# Tuning a nanobody against a Deinococcus DinB family protein

Target, a DinB family protein from Deinococcus: MYSVTMTSTERPAEDPSRPYRIEPDTRHSPQIGALLEMLAYARLTTLQAVQGLSVEQLDATPPGFRNSIGMLLAHIAAVDRVYHWLSFGGRDPFTESIPEFDPYRSGLTMGAEGEPVRGRPLAWYLDELETSRGHTLATLAQRDDAWLASRLSVPGFDFPNHHWAWFHVMEDEVSHRGQIRLLRNIVAPKPAATAE

Starting nanobody (VHH): QVQLVESGGGVVQPGRSLRLSCAASGFIDDDDVMGWYRQAPGKQRELVAYIFVLNGSTRYADSVKGRFTISRDNSKNTMYLQMNSLKPEDTAVYYCARRNVLRLEDVYWGQGTQVTVSS

Predicted structure:
Amino acid sequence: MYSVTMTSTERPAEDPSRPYRIEPDTRHSPQIGALLEMLAYARLTTLQAVQGLSVEQLDATPPGFRNSIGMLLAHIAAVDRVYHWLSFGGRDPFTESIPEFDPYRSGLTMGAEGEPVRGRPLAWYLDELETSRGHTLATLAQRDDAWLASRLSVPGFDFPNHHWAWFHVMEDEVSHRGQIRLLRNIVAPKPAATAE
Amino acid sequence: QVQLVESGGGVVQPGRSLRLSCAASGFIDDDDVMGWYRQAPGKQRELVAYIFVLNGSTRYADSVKGRFTISRDNSKNTMYLQMNSLKPEDTAVYYCARRNVLRLEDVYWGQGTQVTVSS
Repeated sequence: MYSVTMTSTERPAEDPSRPYRIEPDTRHSPQIGALLEMLAYARLTTLQAVQGLSVEQLDATPPGFRNSIGMLLAHIAAVDRVYHWLSFGGRDPFTESIPEFDPYRSGLTMGAEGEPVRGRPLAWYLDELETSRGHTLATLAQRDDAWLASRLSVPGFDFPNHHWAWFHVMEDEVSHRGQIRLLRNIVAPKPAATAE
Repeated sequence: QVQLVESGGGVVQPGRSLRLSCAASGFIDDDDVMGWYRQAPGKQRELVAYIFVLNGSTRYADSVKGRFTISRDNSKNTMYLQMNSLKPEDTAVYYCARRNVLRLEDVYWGQGTQVTVSS
């Protein structure tokens, strides 16, 4: 049995049915508000999927898998940061030296670049997810639907609009959360049930 | 494992032309965007041109429009940059790049080829 501690400014934990409604706060433009709600729901499902995992379980790469659960969590945080720089910083971490982004390069490339992501407790990954999302919430929530429809302004990455970009951040997290759930069944299997 | 190998760099006089090639070893996905970037001494790497693998659509930096042409030979898994009317400010190391915008971990860079336009 997993225990989930959730922290979201959009979705208080006091009503267990609230996450199943996309109900934008009237302080936001309608599409921005809906997007924020969907990002928060995807994050909720990620946090539930990783509850209680040990360092060993987070680091494991069973046969047939290229990435550990820990690496996938680092990747989710890194993707949020990449789209933050592309959307709000006007800079491309793939073509520019951005020292603030360097800690995320290993997660972004799933270990092809940067320091290996191993030996970290769950709390470390949760802090990375919260920190990366905190930067995004500080800026995305202040935008409106007109900005959302507009294109990114970074040369070489100016063909998507901001709406697609932040949908893709959610889409990437949901896809990797599915991978995390498969890995969890292998590295943290539940005991067989005795019920009929 | 995708490897990208640039060739065709060199030293030329202003007003002359060069053609850069980028040979890809390994699989190139239809979702890929391939491009040329350049980096002059002391400057950040900047986009020169890119091409969508799926449909061949192209985009160019304003500084090279009308002078440079990016193209791709599907049968040879090779991308080209035709550089006409070269200027001293085009002097840089030119990198080819492959990136998949749906799979961000699929970003690959070549080793670079030097282009020098002597003044």

The target site combines helical residues, including V79, Y83, W164 and H168, with two loops, one bearing D92, F94 and T95, the other spanning P155 to F159. The nanobody engages it through both its framework and its binding loops, CDR1 to CDR3. Numbering is sequential along each chain rather than by an antibody scheme.

All structures and outcomes here are predicted, not measured. Each variant adds a nanobody mutation to the parent, meaning the best design so far, and is compared with it.

## 1. V107P

V107, in CDR3, rests against target F94. Proline here is predicted to destabilize the complex. No reliable binding mode emerges, perhaps because proline restricts the backbone and removes its amide hydrogen.

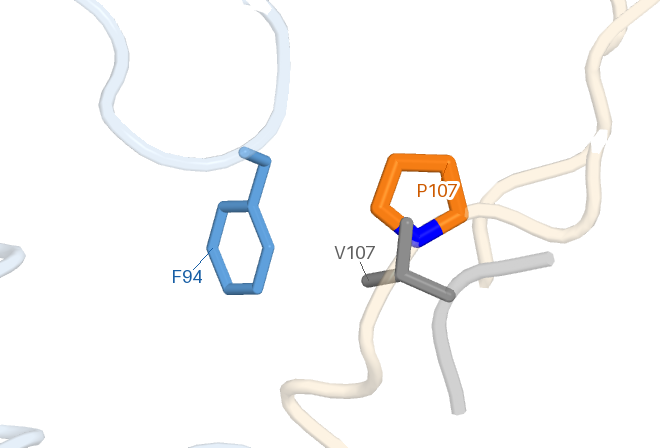
V107P beside target F94, with the old side chain gray, the new one orange and the target blue. Dashes in these pictures mark polar contacts in a single prediction; some don't hold up in repeat predictions, and the text doesn't count them.

## 2. F52Y

Tyrosine adds a hydroxyl to F52, a CDR2 ring touching target F159. The complex is predicted to be destabilized. The variant cannot be placed with confidence, but a longer, more polar side chain may fit poorly here.

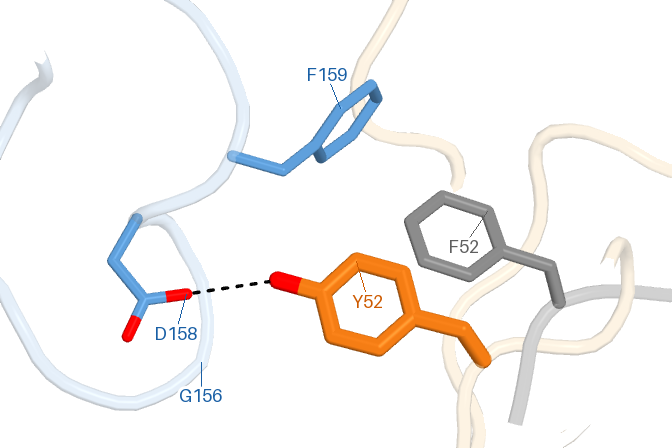
F52Y with target G156, D158 and F159.

## 3. V107F

The valine against target F94 now becomes phenylalanine. This is predicted to stabilize the complex, and the variant becomes the parent. F107 keeps the same partner, probably offering it a broader, aromatic surface. Other contacts rearrange, with nanobody R103 reaching target H168 and nanobody L104 reaching target L86.

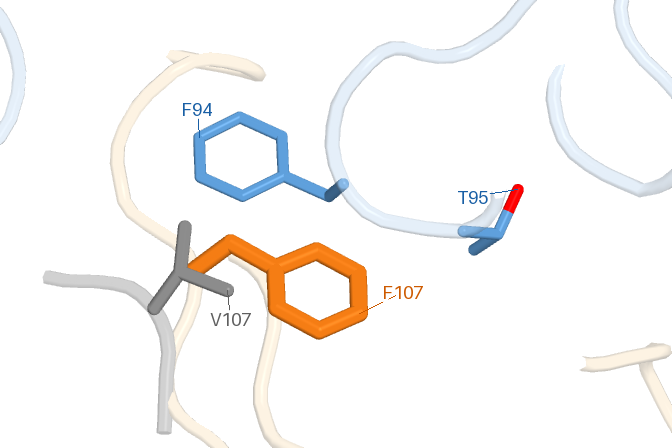
V107F with target F94 and T95.

## 4. F52L

Leucine replaces the CDR2 ring that meets target F159. A large stabilization is predicted, and F52L is carried forward. L52 still touches F159, but the nanobody shifts: its V33 and L47 gain contacts with target F159 and P155, respectively, and its Y50 moves a hydrogen bond from target G156 to D158. A smaller hydrophobic residue may let its neighbors settle against this loop.

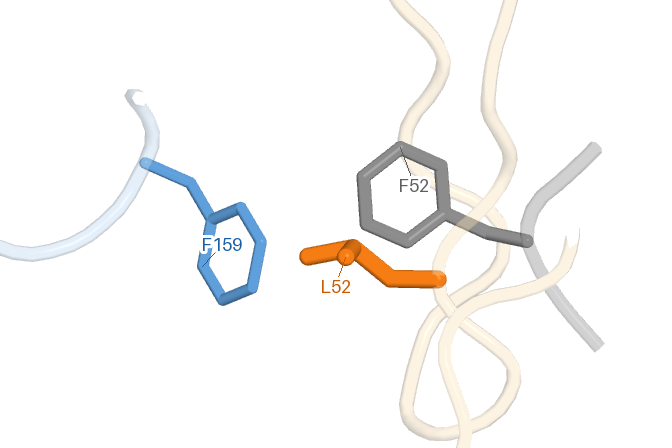
F52L beside target F159.

## 5. R59N

In the parent, R59 of CDR2 lies against target D158 and forms a salt bridge with it. Asparagine is predicted to destabilize the complex severely. N59 makes no lasting contact, and nanobody V101 and E105 lose target W164 and M110, respectively. Those distant losses suggest that the penalty may involve more than the salt bridge.

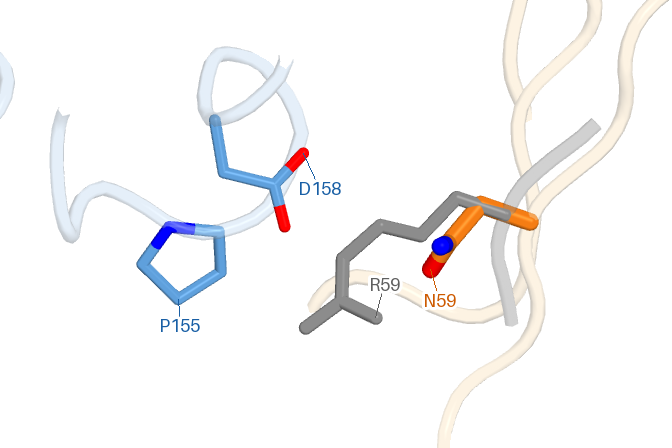
R59N with target P155 and D158.

## 6. F107I

Isoleucine takes the place of the ring resting on target F94. The mutation is predicted to destabilize the complex. I107 only grazes target F94 and T95, and framework Y37 loses its contact with T95. Together with the valine comparison, this suggests that a branched aliphatic side chain covers the patch less well than a ring.

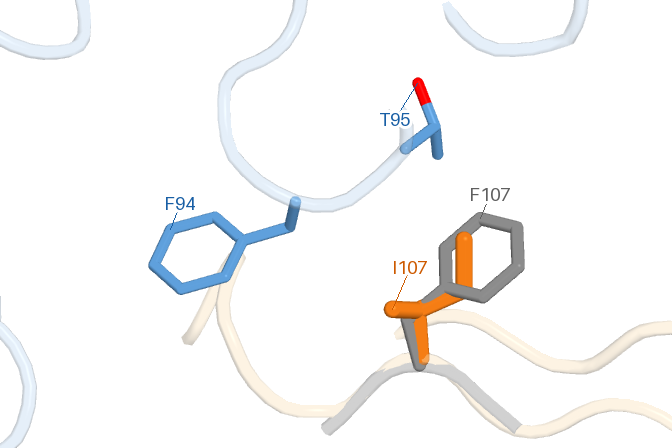
F107I near target F94 and T95, with the parent superimposed on the new pose.

## 7. L102I

L102, in CDR3, only brushes target W164, H168 and D172. Its isomer isoleucine is predicted to destabilize the complex greatly. I102 packs against H168, while nanobody R59 loses its packing against target D158 and nanobody E105 leaves target M110. Branching nearer the backbone might strain CDR3, though the local contacts do not explain so large an effect.

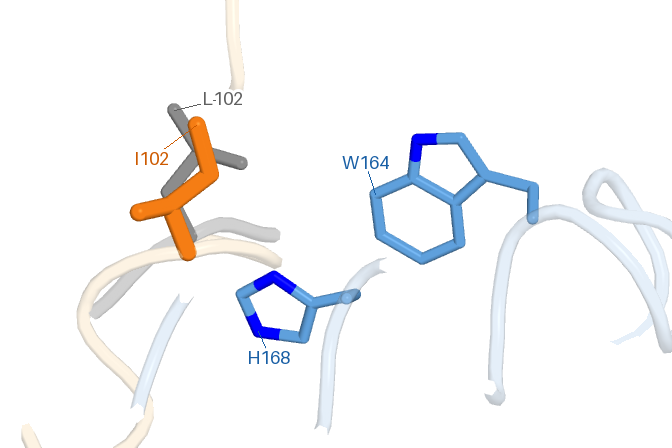
L102I with target W164 and H168.

## 8. V101Q

V101 of CDR3 sits against target F159 and W164. With glutamine there, the prediction is a strongly destabilized complex. Q101 retains only F159 and the nanobody shifts, gaining contacts on the target helices but giving up several on the P155 to F159 loop. A polar amide probably suits these aromatic surroundings less well than compact valine.

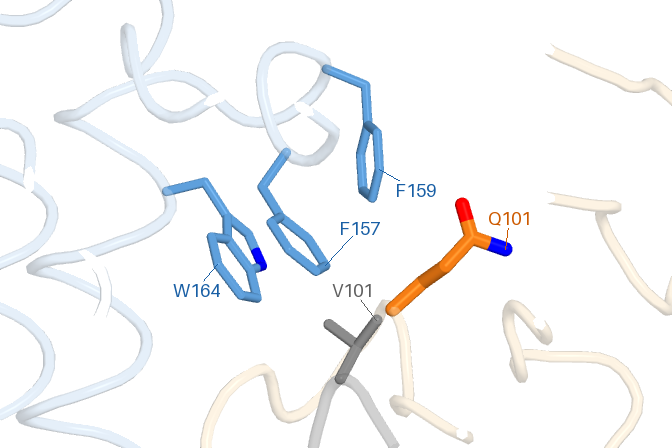
V101Q with target F157, F159 and W164.

## 9. L104I

L104, in CDR3, touches target V79, V82, Y83, F94 and L108. Isoleucine is predicted to stabilize the complex, making this variant the parent. I104 contacts target V82, Y83 and F157. Nanobody E105 moves from target M110 to L108, and nanobody F107 adds target T95. Since I104 has fewer partners, the benefit may lie in a better match of shape.

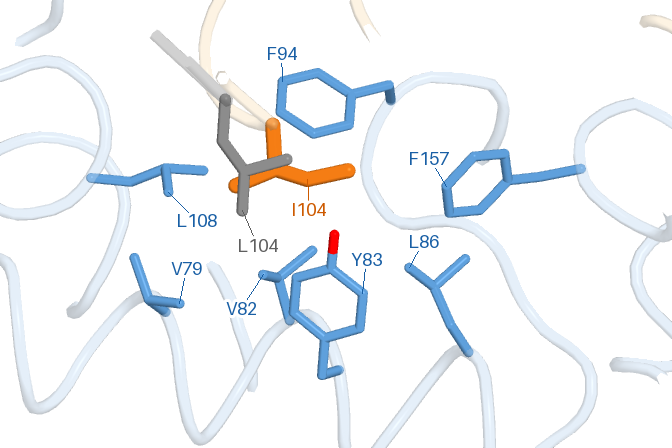
L104I among target V79, V82, Y83, L86, F94, L108 and F157.

## 10. R99G

R99 of CDR3 forms a salt bridge with target D92 and lies against target F157. Removing its side chain is predicted to destabilize the complex sharply. The resulting structure is uncertain, but glycine can supply neither interaction and may also loosen the loop.

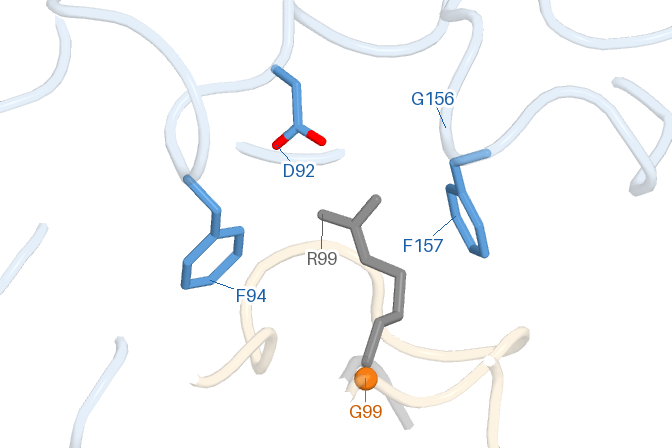
R99G overlaid on the parent's pose, with target D92, F94, G156 and F157.

## 11. R59T

R59 now touches target P155 and D158, hydrogen bonding to the backbone of the first and pairing with the charge of the second. Threonine leaves predicted stability about the same, so the parent stays. T59 has no persistent target contact, which suggests that the salt bridge is dispensable here. The contacts do not explain why asparagine fared so differently, although it was tried in another parent.

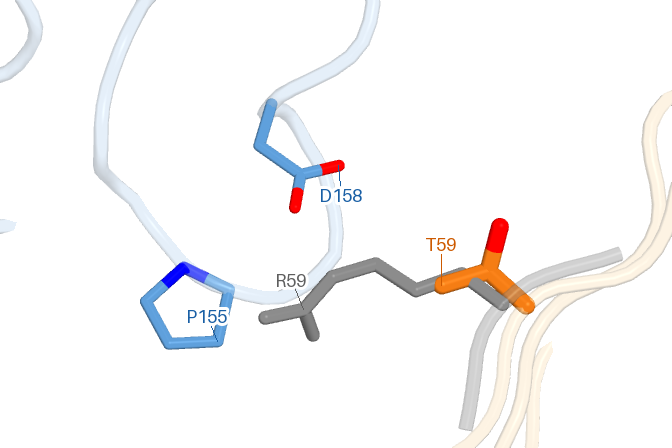
R59T with target P155 and D158.

## 12. Y50K

Y50, in CDR2, lies against target G156 and F159 and hydrogen bonds to D158. Lysine is predicted to destabilize the complex heavily, and no dependable pose is found. Although it could in principle pair with D158, its flexible, charged chain is probably a poor substitute for the flat ring.

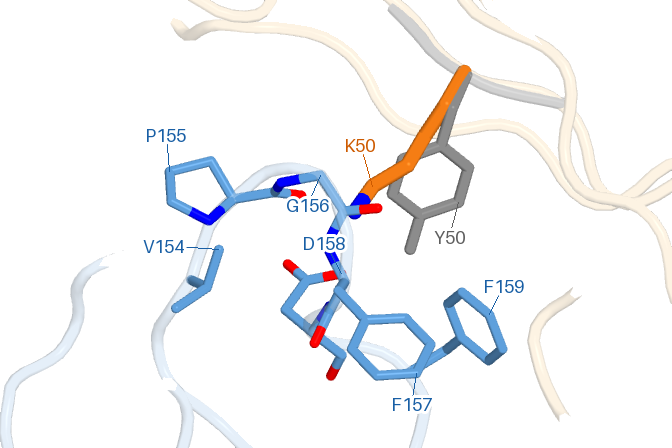
Y50K overlaid on the parent's pose, with target V154 through F159.

## 13. D106L

D106 of CDR3 has no regular partner on the target. Swapping it for leucine has little effect on predicted stability and is not carried forward. L106 also stays out of steady contact, which likely explains the tolerance.

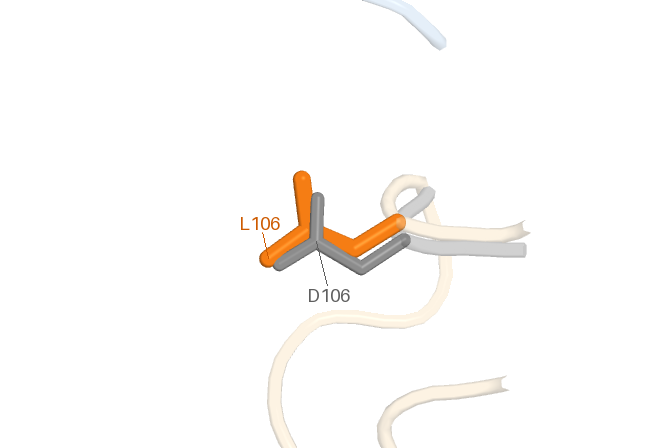
D106L, with no target residue near enough to draw.

## 14. L102F

In the current parent, L102 touches target H168 and hydrogen bonds to it through its own backbone. Phenylalanine is predicted to be roughly neutral, so leucine remains. F102 preserves both interactions and also reaches target E171. A backbone bond needs no particular side chain, provided the loop keeps its shape, as it may do more easily here than with isoleucine.

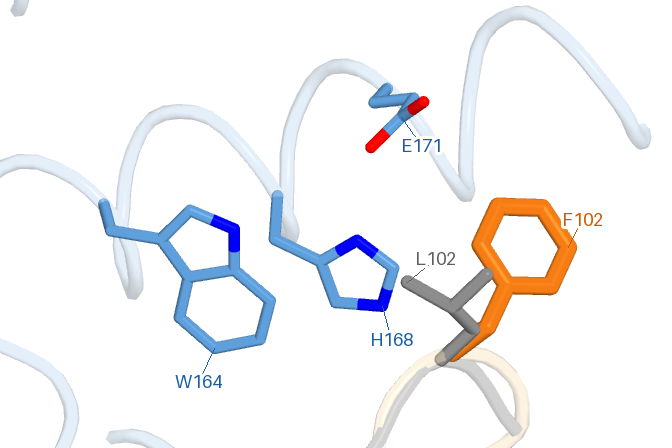
L102F with target W164, H168 and E171.

## 15. V33Y

V33, in CDR1, contacts target F159. Predicted stability is essentially unchanged with tyrosine, and the parent is retained. Y33 touches target F157 and F159 and hydrogen bonds to the G156 backbone, but nanobody V101 loses F157. The gains and the loss may cancel.

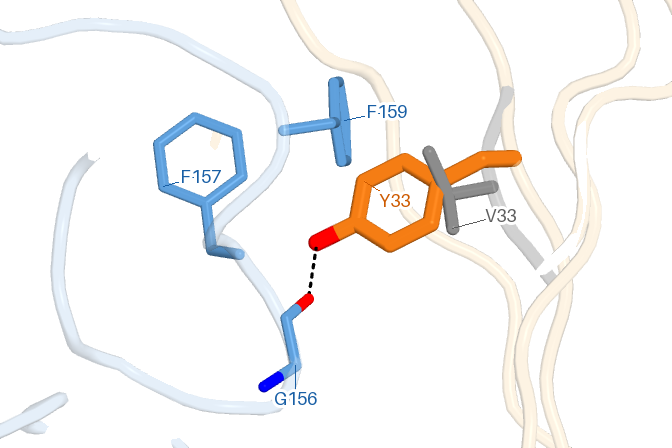
V33Y with target G156, F157 and F159.

## 16. Y50L

Leucine replaces the tyrosine that meets target G156, D158 and F159. The change is predicted to destabilize the complex. L50 holds only G156, and nanobody R59 no longer packs against D158. Hydrophobicity alone seems insufficient, although neither mutation at position 50 separates the ring's contribution from the hydroxyl's.

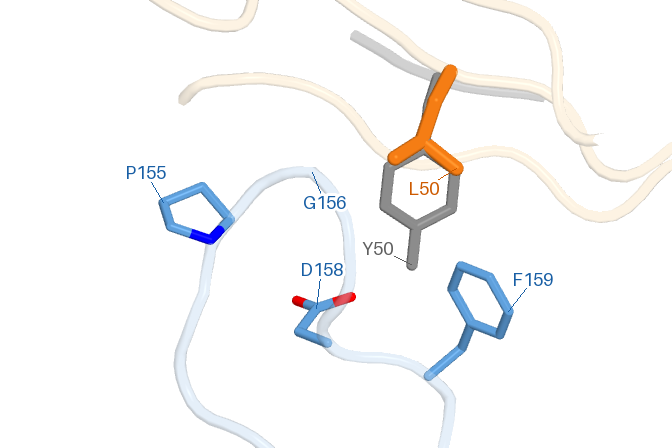
Y50L with target P155, G156, D158 and F159.

## What the target wants

The best design is F52L/L104I/V107F. Its interface is modelled with confidence, and its complex is predicted to be far more stable than the starting one.

Final nanobody: QVQLVESGGGVVQPGRSLRLSCAASGFIDDDDVMGWYRQAPGKQRELVAYILVLNGSTRYADSVKGRFTISRDNSKNTMYLQMNSLKPEDTAVYYCARRNVLRIEDFYWGQGTQVTVSS

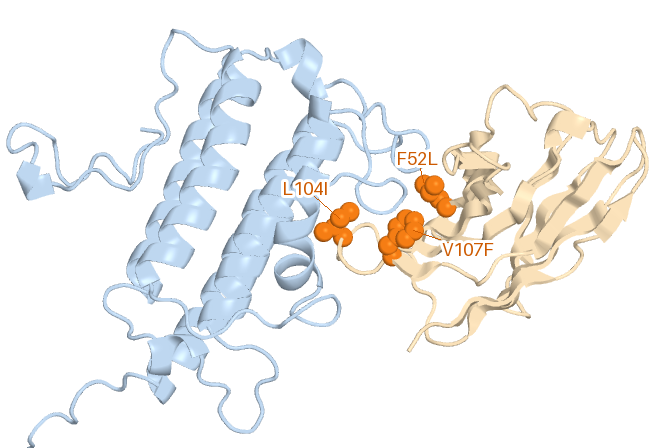
The final complex, with the target pale blue, the nanobody pale orange and side chains that differ from the start as orange spheres.

The predictions favor well-fitted hydrophobic side chains against the target's aromatic residues: phenylalanine at nanobody position 107 against F94, leucine at 52 against F159, valine at 101 among F157, F159 and W164, and isoleucine at 104 against V82, Y83 and F157. They also favor keeping nanobody Y50 and R99, which combine packing with polar bonds to target D158 and D92, respectively. Framework Y37, L47 and W109 add contacts but were not varied.

Nanobody positions 33 and 106 tolerate the replacements tried, while 59 and 102 are selective, accepting threonine and phenylalanine, respectively. The predictions argue against asparagine at 59, isoleucine at 102, proline or branched aliphatic residues at 107, aromatic rings at 52, a polar amide at 101, and giving up Y50 or R99.